# A minibinder against acyl-coenzyme A thioesterase 13

## The target and its site

The target was acyl-coenzyme A thioesterase 13 from Poales, the plant order that includes the grasses. Its site combined a largely nonpolar helical surface, an exposed strand edge and neighboring polar loops.

Target sequence, possibly one domain of the protein: MSTESDPKRWLESVSSRYDRDGRDPKGMAQAAWQGSRFGPLFLYGLHVSSVSHGRAHCSIRVPPHLTDMEGNWQPGPIATLIDLVAAAAIMSCEDTIKVTVDLDISFFSPAKIGEEVEIEAHVLQNKGRLTGVMVEIRKKGDRSLVAVGREWMTSSSARPFESKL

Starting binder, 73 residues: HTRVIKNDDFTVVVDTDDDDDDEDSLIIAVPRRSGGALALLHYLERELNLRPDHLRLRHDDDGRAIIYVTVRR

The two are predicted to dock like this:
């Protein structure tokens, strides 16, 4: 009945497939174009606090390998994290395969190397086969907003669509 | 003014608005999953030192992932 432990374990399994240093071997970047290896790379060090009842709460410390030349956490990893945490939130209250229809992200304050952020997702609404999710990322210290994402995902029961990862 | 870089693996479009010089856009399309598009964005941001305000990701009818990125100066 509850999907809490399954979606949380799923998200943890994605984040734990890489070694703890989060390094990207050169071959991994090339393979990522042809496969679904990006989640482990982008989610290294993700701590999942809870995933239940259409909500997910996670935290991560910005790793150096995912920052720009000024030490700011890059948008690709941020968008990937938003998408995966949103999916986990949906999985905690729905039992269907979901694919992204639309993802919209606004970026605010950058997060730097070593800063810890909290990621909070919650399901906003179901509309037929569509599920809307809001995700916020805030710095753990001063709670300043790093990014806000809104995502619509759909069930693909008639023709399953392979996960974006 | 539009510049297009494409091959079998991706299409990148850089669109500079000559009438609004505080905004540029970057469009990334790959023939496969959005995970590939997000990885390419990660690579391009490192190479181009991008600092986007906004990102939109959609899938087209062929299942290609398309990311639109707005960068303000």
């Amino acid at each position: 009945m509850s999907t809490e432990s399954d979606p949380k374990r799923w998200l943890e399994s994605v984040s734990s497939r890489y070694d703890r240093d989060g390094r990207d071997p050169k071959g991994m970047a090339q393979a990522a174009w042809q496969g679904s290896r990006f989640g482990p790379l982008f989610l290294y060090g993700l701590h999942v606090s809870s995933v239940s009842h259409g909500r997910a709460h996670c935290s991560i410390r910005v790793p150096p390998h995912l920052t720009d030349m000024e030490g700011n956490w890059q948008p690709g990893p941020i968008a990937t994290l938003i998408d995966l945490v949103a999916a986990a939130a949906i999985m905690s209250c729905e039992d269907t395969i979901k694919v992204t229809v639309d993802l919209d992200i606004s970026f605010f304050s950058p997060a730097k190397i070593g800063e810890e952020v909290e990621i909070e997702a919650h399901v906003l609404q179901n509309k037929g086969r569509l599920t809307g999710v809001m995700v916020e990322i805030r710095k753990k210290g001063d709670r300043s907003l790093v990014a806000v994402g809104r995502e619509w995902m759909t069930s693909s029961s008639a023709r399953p669509f392979e996960s974006k990862l | 003014h539009t510049r297009v870089i494409k091959n079998d693996d991706f299409t990148v479009v850089v669109d500079t608005d000559d009438d609004d010089d505080d905004e540029d856009s970057l469009i990334i399309a790959v023939p496969r999953r959005s995970g590939g598009a997000l990885a390419l964005l990660h690579y391009l941001e490192r190479e181009l030192n991008l600092r986007p305000d906004h990102l939109r990701l959609r899938h087209d009818d062929d299942g290609r992932a398309i990311i639109y990125v707005t960068v303000r100066r």

The binder's first helix lay against target Trp33, Phe38, Phe42 and the stretch from Gln74 to Thr80, while its fourth strand paired with the target strand running from Val99 to Phe107. Each candidate was made from, and compared with, the best design so far, called the parent. All structures and binding effects came from calculation, not from experiment.

## The binder helix and its surroundings

R33K/R46K left predicted affinity essentially unchanged. Binder Arg33, in the loop before the helix, had only grazed target Gln34, Gly35 and Ser36, and lysine found no lasting contact. On the helix, Lys46 rested against target Gln74 as arginine had. Both replacements conserved a long, positive side chain, and the parent was kept.

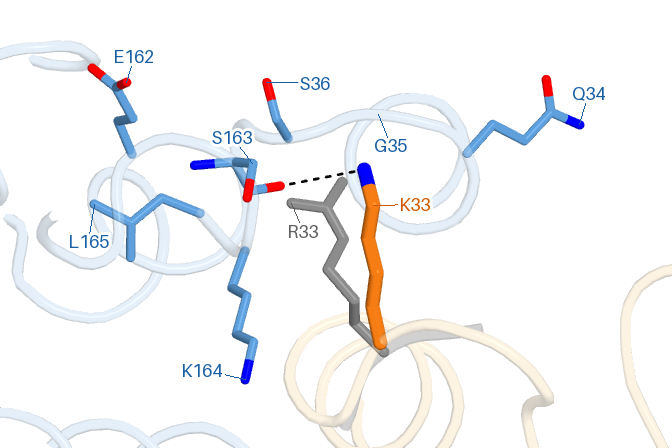
R33K near target Gln34, Gly35 and Ser36, with the old side chain in gray, the new in orange and target residues in blue. Here and below, any dashes link polar atoms that lie close in one sampled model; the description keeps to bonds found in a majority of the models.

G36D/H42Y was predicted to improve binding. In the binder helix, Asp36 gained a hydrogen bond to target Ser36, where glycine had offered no side chain. Tyr42 kept histidine's packing against target Phe42, Leu66 and Pro77 and added a hydrogen bond to the backbone of target His65. A longer ring with a polar tip plausibly suited this partly nonpolar patch, although neither replacement was tested alone. This candidate became the parent.

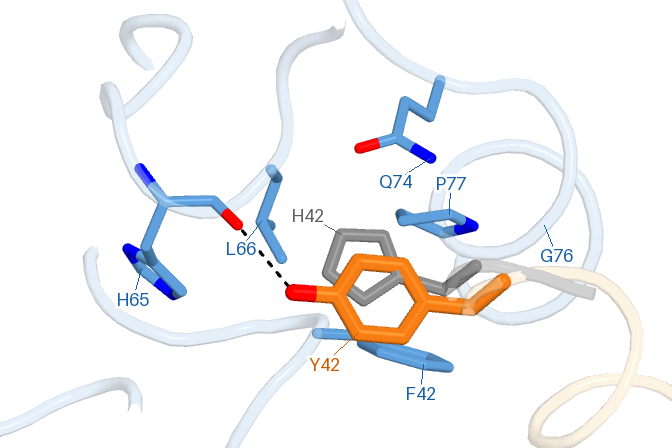
H42Y among target Phe42, His65, Leu66, Gln74 and Pro77.

With K6R/L38F/H59R, computed binding went up sharply. Binder Leu38, in the helix, had lain on target Ala79 and Thr80; phenylalanine also reached Asp83 and Leu103, perhaps filling the space between the target's helix and strand more completely. On the binder's fourth strand, Arg59 hydrogen-bonded to the backbone of target Thr100 and lay against Val101, both barely reached by histidine in the parent. Binder position 6 stayed clear of the target. All three replacements were carried forward, their separate contributions unknown.

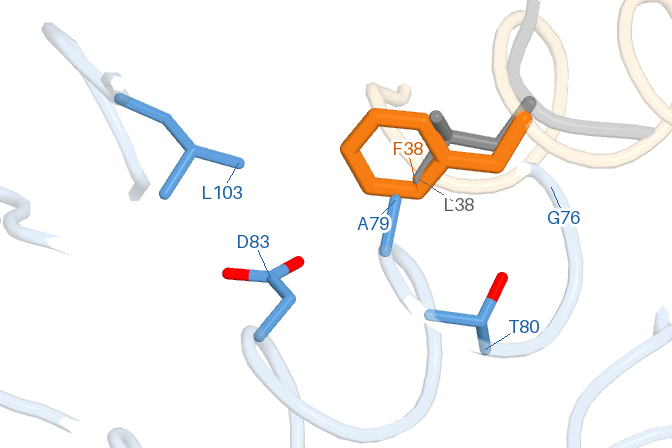
L38F beside target Ala79, Thr80, Asp83 and Leu103.

## Where helix and strand meet the target

The calculation disfavored R32K/E45D/R56L. Binder Arg56, on the fourth strand, had formed salt bridges with target Asp102 and Asp104. Leucine still touched Asp104 but could not complement either charge, a likely cost. In the helix, Asp45 kept much of glutamate's contact with target Gln74, Pro75 and Gly76, though it now bonded to Gln74 through backbone. Binder loop position 32 lost only a faint contact. The parent stood.

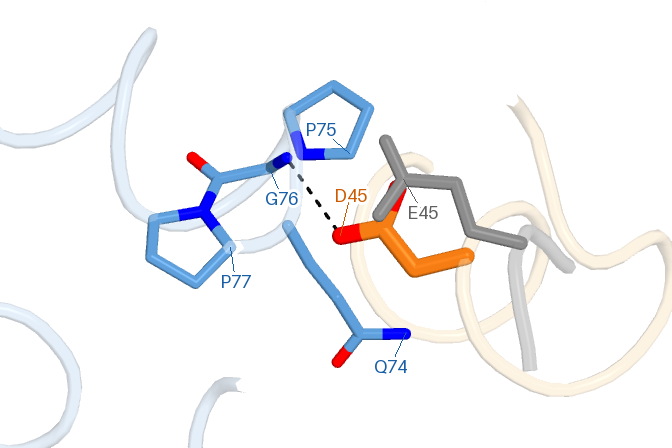
E45D next to target Gln74, Pro75 and Gly76.

Predicted affinity was lower for V13I/A39G/P52V. Binder Ala39 had pressed against target Phe38 and Phe42, and removing its methyl group nearly erased that contact. In the loop before the fourth strand, Val52 kept proline's contact with target Pro75 and added Phe107. Binder position 13, on the second strand, lay outside the interface. With packing both gained and lost, the contacts gave no clear cause, and the candidate was dropped.

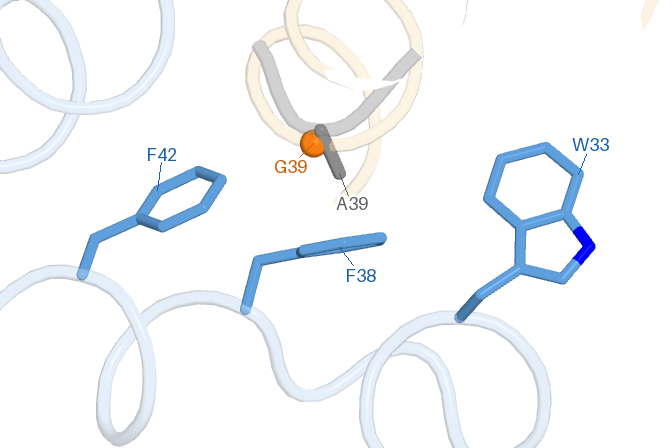
A39G facing target Trp33, Phe38 and Phe42.

S34T/L41I/R59Y was predicted to destabilize the complex considerably. At the start of the binder helix, threonine lost the hydrogen bond from Ser34 to target Asp83. Binder Leu41 had covered target Pro75 and Gly76, whereas isoleucine, which branches closer to the backbone, scarcely reached Gly76. Binder Tyr59 lay on target Thr100 and Val101 without arginine's hydrogen bond. Any of these losses could have mattered, and none of the replacements was retained.

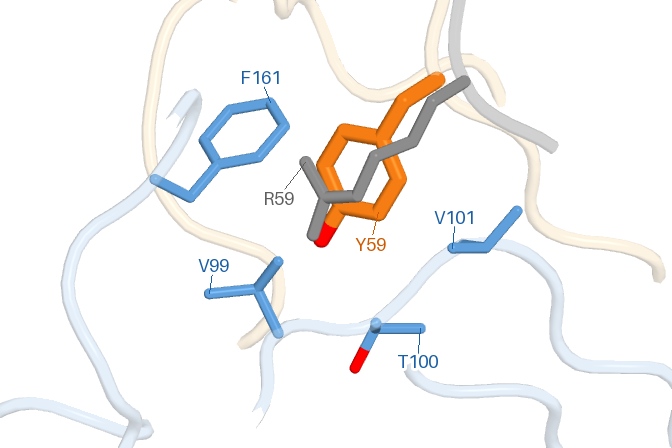
R59Y alongside target Val99, Thr100 and Val101.

Computed binding fell steeply with A39L/Y42N. Binder Asn42 touched target Gln74 and bonded to the Gly76 backbone, but gave up tyrosine's packing on Phe42, Leu66 and Pro77 and its bond to His65. Binder Leu39, although larger than alanine, kept target Phe38 and lost Phe42. A small amide was probably poor cover for this nonpolar patch. The parent remained in place.

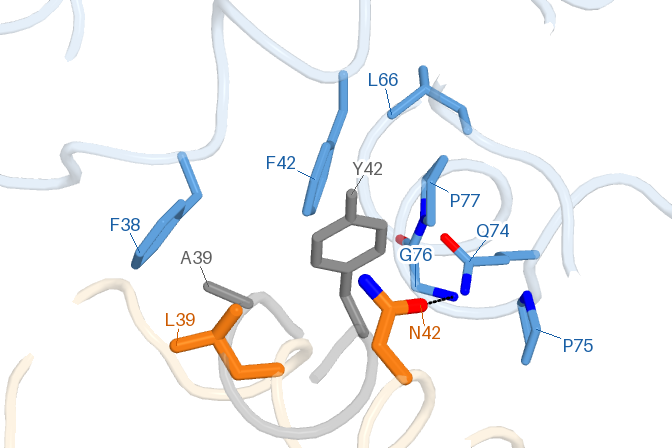
Y42N and A39L near target Phe38, Phe42, Leu66, Gln74 and Pro77.

Y43L/L55Q/R64D was strongly disfavored by the calculation and was discarded. In the binder helix, Tyr43 had touched target Trp33 and Phe38, while leucine reached only Trp33. On the fourth strand, Gln55 preserved the backbone pairing with target Ile105 but lost leucine's packing against it. Putting an amide among nonpolar side chains may have been costly even with the pairing intact. Binder position 64 made no lasting contact in either form.

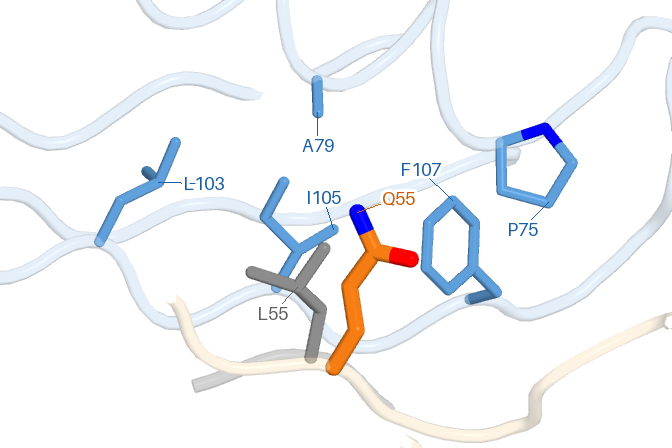
L55Q near target Leu103, Ile105 and Phe107.

## The helix face around target Gln74

For A39G/E45D/P52V, predicted affinity was higher, and this candidate became the parent. Binder Gly39 again made only faint contacts, and Val52 again reached target Phe107. Binder Asp45 hydrogen-bonded to target Gln74, despite sitting near the like-charged Asp68. The helix seemed to settle differently: binder Phe38 gained target Gly76, Tyr43 gained Ala29, and Arg46 bonded to the His65 backbone. Each replacement had already appeared in a disfavored candidate, so either the combination mattered or their earlier companions had caused those declines.

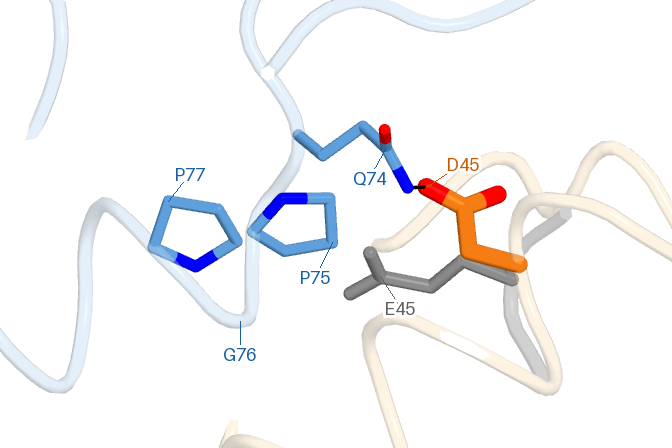
E45D beside target Gln74, Pro75, Gly76 and Pro77.

R33T/Y42L/Y43E was predicted to impair binding severely. Binder Leu42 retained some packing but lost target Leu66 and the hydrogen bonds to His65 and Gln74. Binder Glu43 formed a salt bridge with target Arg37, at the expense of tyrosine's packing on Ala29 and Trp33 and its bonds to the Ala29 and Gln30 backbone. Binder Thr33 lost arginine's bond to target Ser36. The new charge pair evidently did not offset the other changes, and the parent was kept.

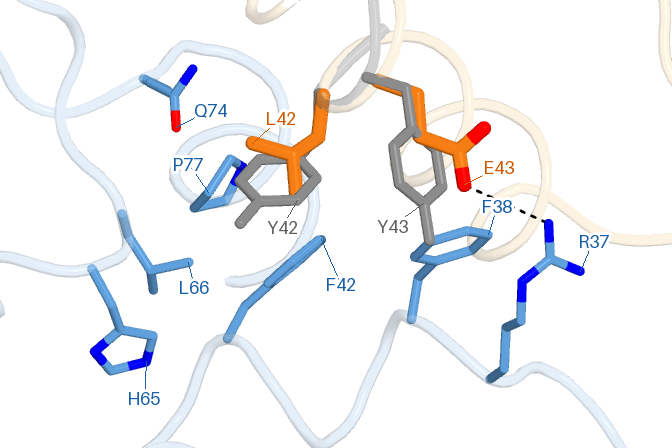
Y42L and Y43E among target Arg37, Phe38, Phe42, Leu66 and Pro77.

Y42H/R46Q made no appreciable difference to computed binding, so the parent stayed. Binder His42 covered target Phe42, Leu66, Gln74 and Pro77 without tyrosine's hydrogen bonds, and binder Gln46 lost arginine's bonds to target His65 and Gln74. That these bonds could go with so little effect suggested that ring packing at position 42 mattered more than the polar contacts around it.

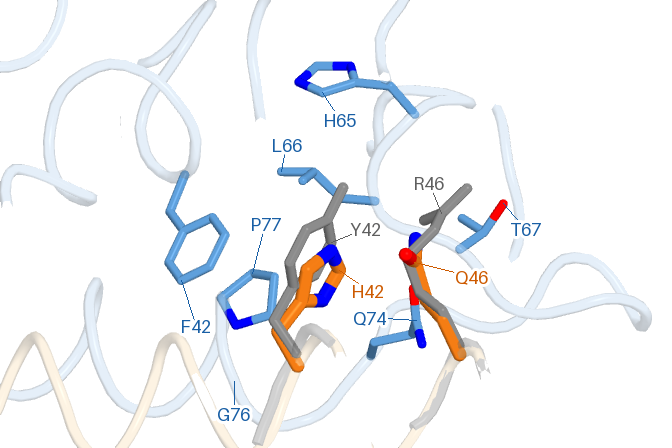
Y42H and R46Q near target Phe42, His65, Leu66, Gln74 and Pro77.

## The strand edge and the helix beside it

Predicted affinity was much lower with D45E/D53E/R59I. Binder Glu45 still bonded to target Gln74 and no longer sat close to Asp68, while Glu53 kept the backbone pairing with target Phe107. Binder Ile59 exchanged arginine's bond to target Thr100 for backbone pairing with Val101. Farther away, binder Ser34 and Phe38 lost target Asp83, hinting at a shifted helix, though the local changes did not explain the size of the decline. The candidate was set aside.

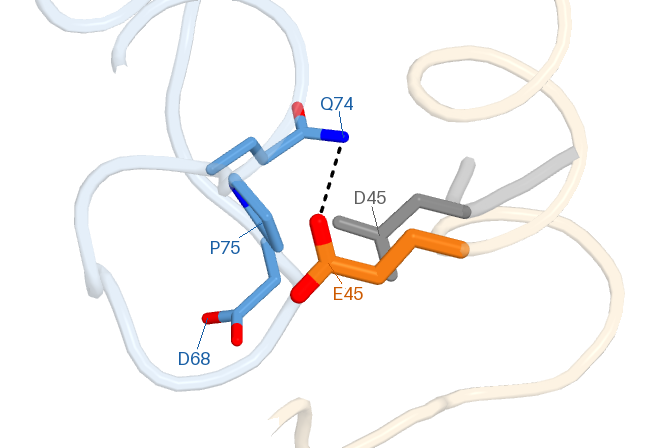
D45E near target Asp68, Gln74 and Pro75.

The calculation heavily disfavored L41I/H54W, which was not retained. On the binder strand, Trp54 reproduced histidine's hydrogen bond and packing with target Asp104. In the helix, Ile41 kept target Gly76 but lost Pro75, and binder Ser34 and Phe38 again lost target Asp83. Isoleucine had now failed twice to reach Pro75, suggesting that leucine's shape helped seat the helix, although tryptophan's share remained unknown.

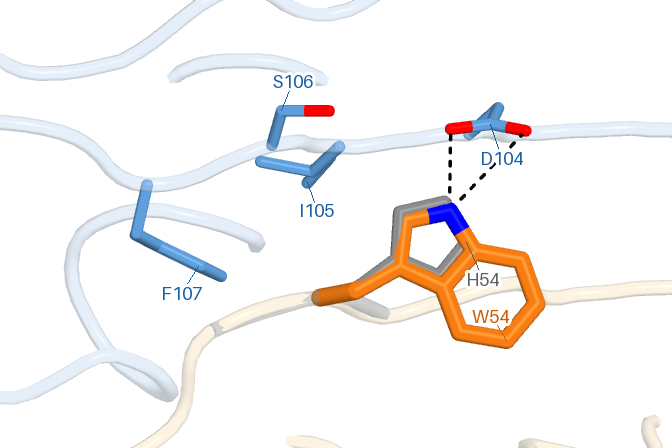
H54W beside target Asp104, Ile105 and Ser106.

Computed binding went down with D36M/F38W/H54W. Binder Met36 packed against target Trp33, which aspartate had only brushed. Binder Trp38 kept most of phenylalanine's contacts but lost target Asp83. This time binder Trp54 lay on target Ser106 instead of bonding to Asp104, and binder Arg56 lost its salt bridge to target Asp102. Extra bulk may have disturbed the polar contacts along the strand, and the parent was kept.

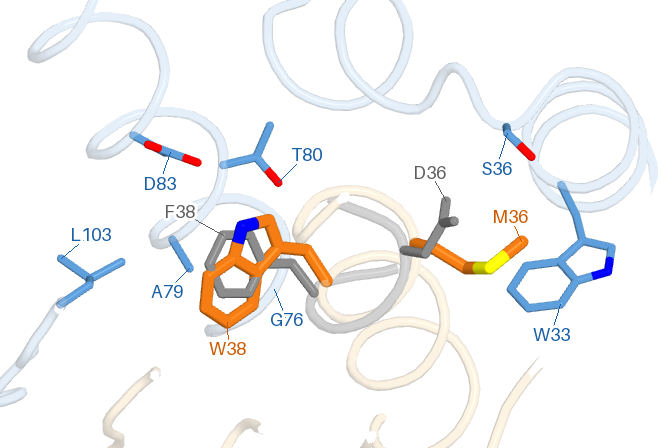
F38W and D36M near target Trp33, Ala79, Thr80, Asp83 and Leu103.

R46Y/H54N/R59I was predicted to destabilize the complex markedly. Binder Tyr46 abandoned target His65 and Gln74 for Pro25 and Lys26, and binder Asn54 bonded to target Ser106 in place of Asp104. Binder Ile59 paired with target Val101 and touched Phe161, but again lacked the bond to Thr100. Since Gln46 had been tolerated, losing the bonds of Arg46 seemed an insufficient explanation. These replacements were also dropped.

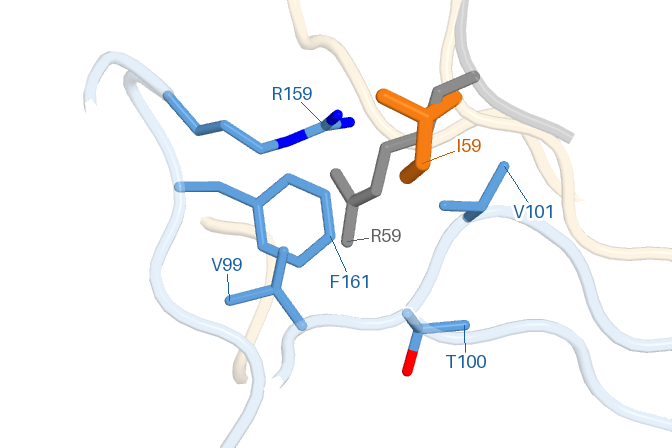
R59I among target Val99, Thr100, Val101 and Phe161.

With F10E/R33S/V52I, predicted affinity dropped substantially, and the parent stood. Binder Phe10, on the second strand, had packed against target Trp33; glutamate made no lasting contact. Binder Ser33 lost the bond to target Ser36, while Ile52 matched valine's contacts with target Pro75 and Phe107. Binder Leu41 and Leu57 also lost their packing, so removing an aromatic contact may have loosened the wider interface, though no single replacement was isolated.

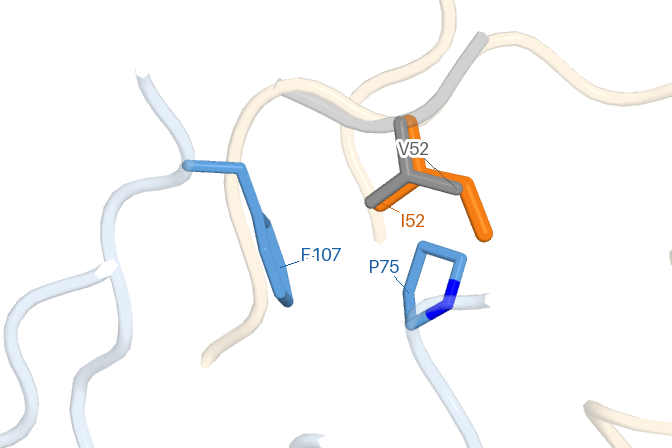
V52I against target Pro75 and Phe107.

## The interface as a whole

The best design was the A39G/E45D/P52V candidate, which also carried G36D/H42Y and K6R/L38F/H59R. Its predicted binding was far stronger than that of the starting binder, and its interface was modelled with confidence.

Final sequence: HTRVIRNDDFTVVVDTDDDDDDEDSLIIAVPRRSGDAFGLLYYLDRELNLRVDHLRLRRDDDGRAIIYVTVRR

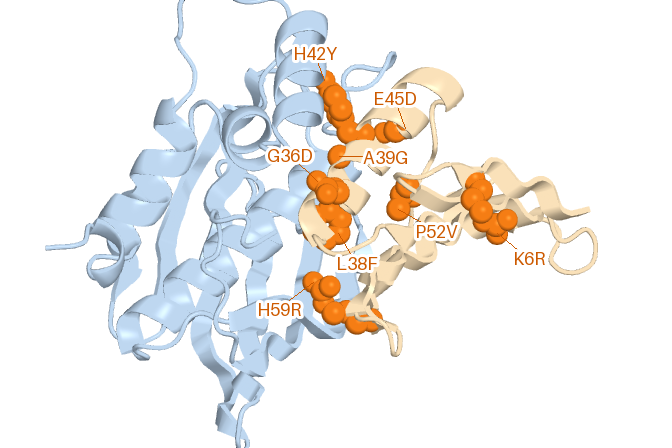
The final complex, with the target in pale blue, the binder in pale orange and side chains differing from the start as orange spheres.

The predictions favored a binder helix with well-fitted nonpolar side chains: Phe38 over target Ala79, Thr80 and Leu103, Leu41 on target Pro75 and Gly76, and tyrosine or histidine at 42 against target Phe42, Leu66 and Pro77. Binder Phe10 and Tyr43 supplied aromatic cover for target Trp33, and binder Ser34 a small hydrogen-bonding partner for target Asp83. Binder Gly39, Asp45 and Val52 were favored as a set, while position 46 accepted lysine or glutamine.

Along the target's strand edge, the predictions favored backbone pairing supported by matching side chains: nonpolar binder Leu55 and Leu57 against target Ile105 and Leu103, binder His54 and Arg56 facing the acidic target Asp102 and Asp104, and binder Arg59 reaching the target Thr100 backbone. Because the replacements came in groups, the cautions were inferences. They were to avoid isoleucine at binder position 41, nonaromatic residues at 10, 42 and 43, tryptophan at 38 or 54, a polar residue at 55, and the loss of arginine at 56 or 59.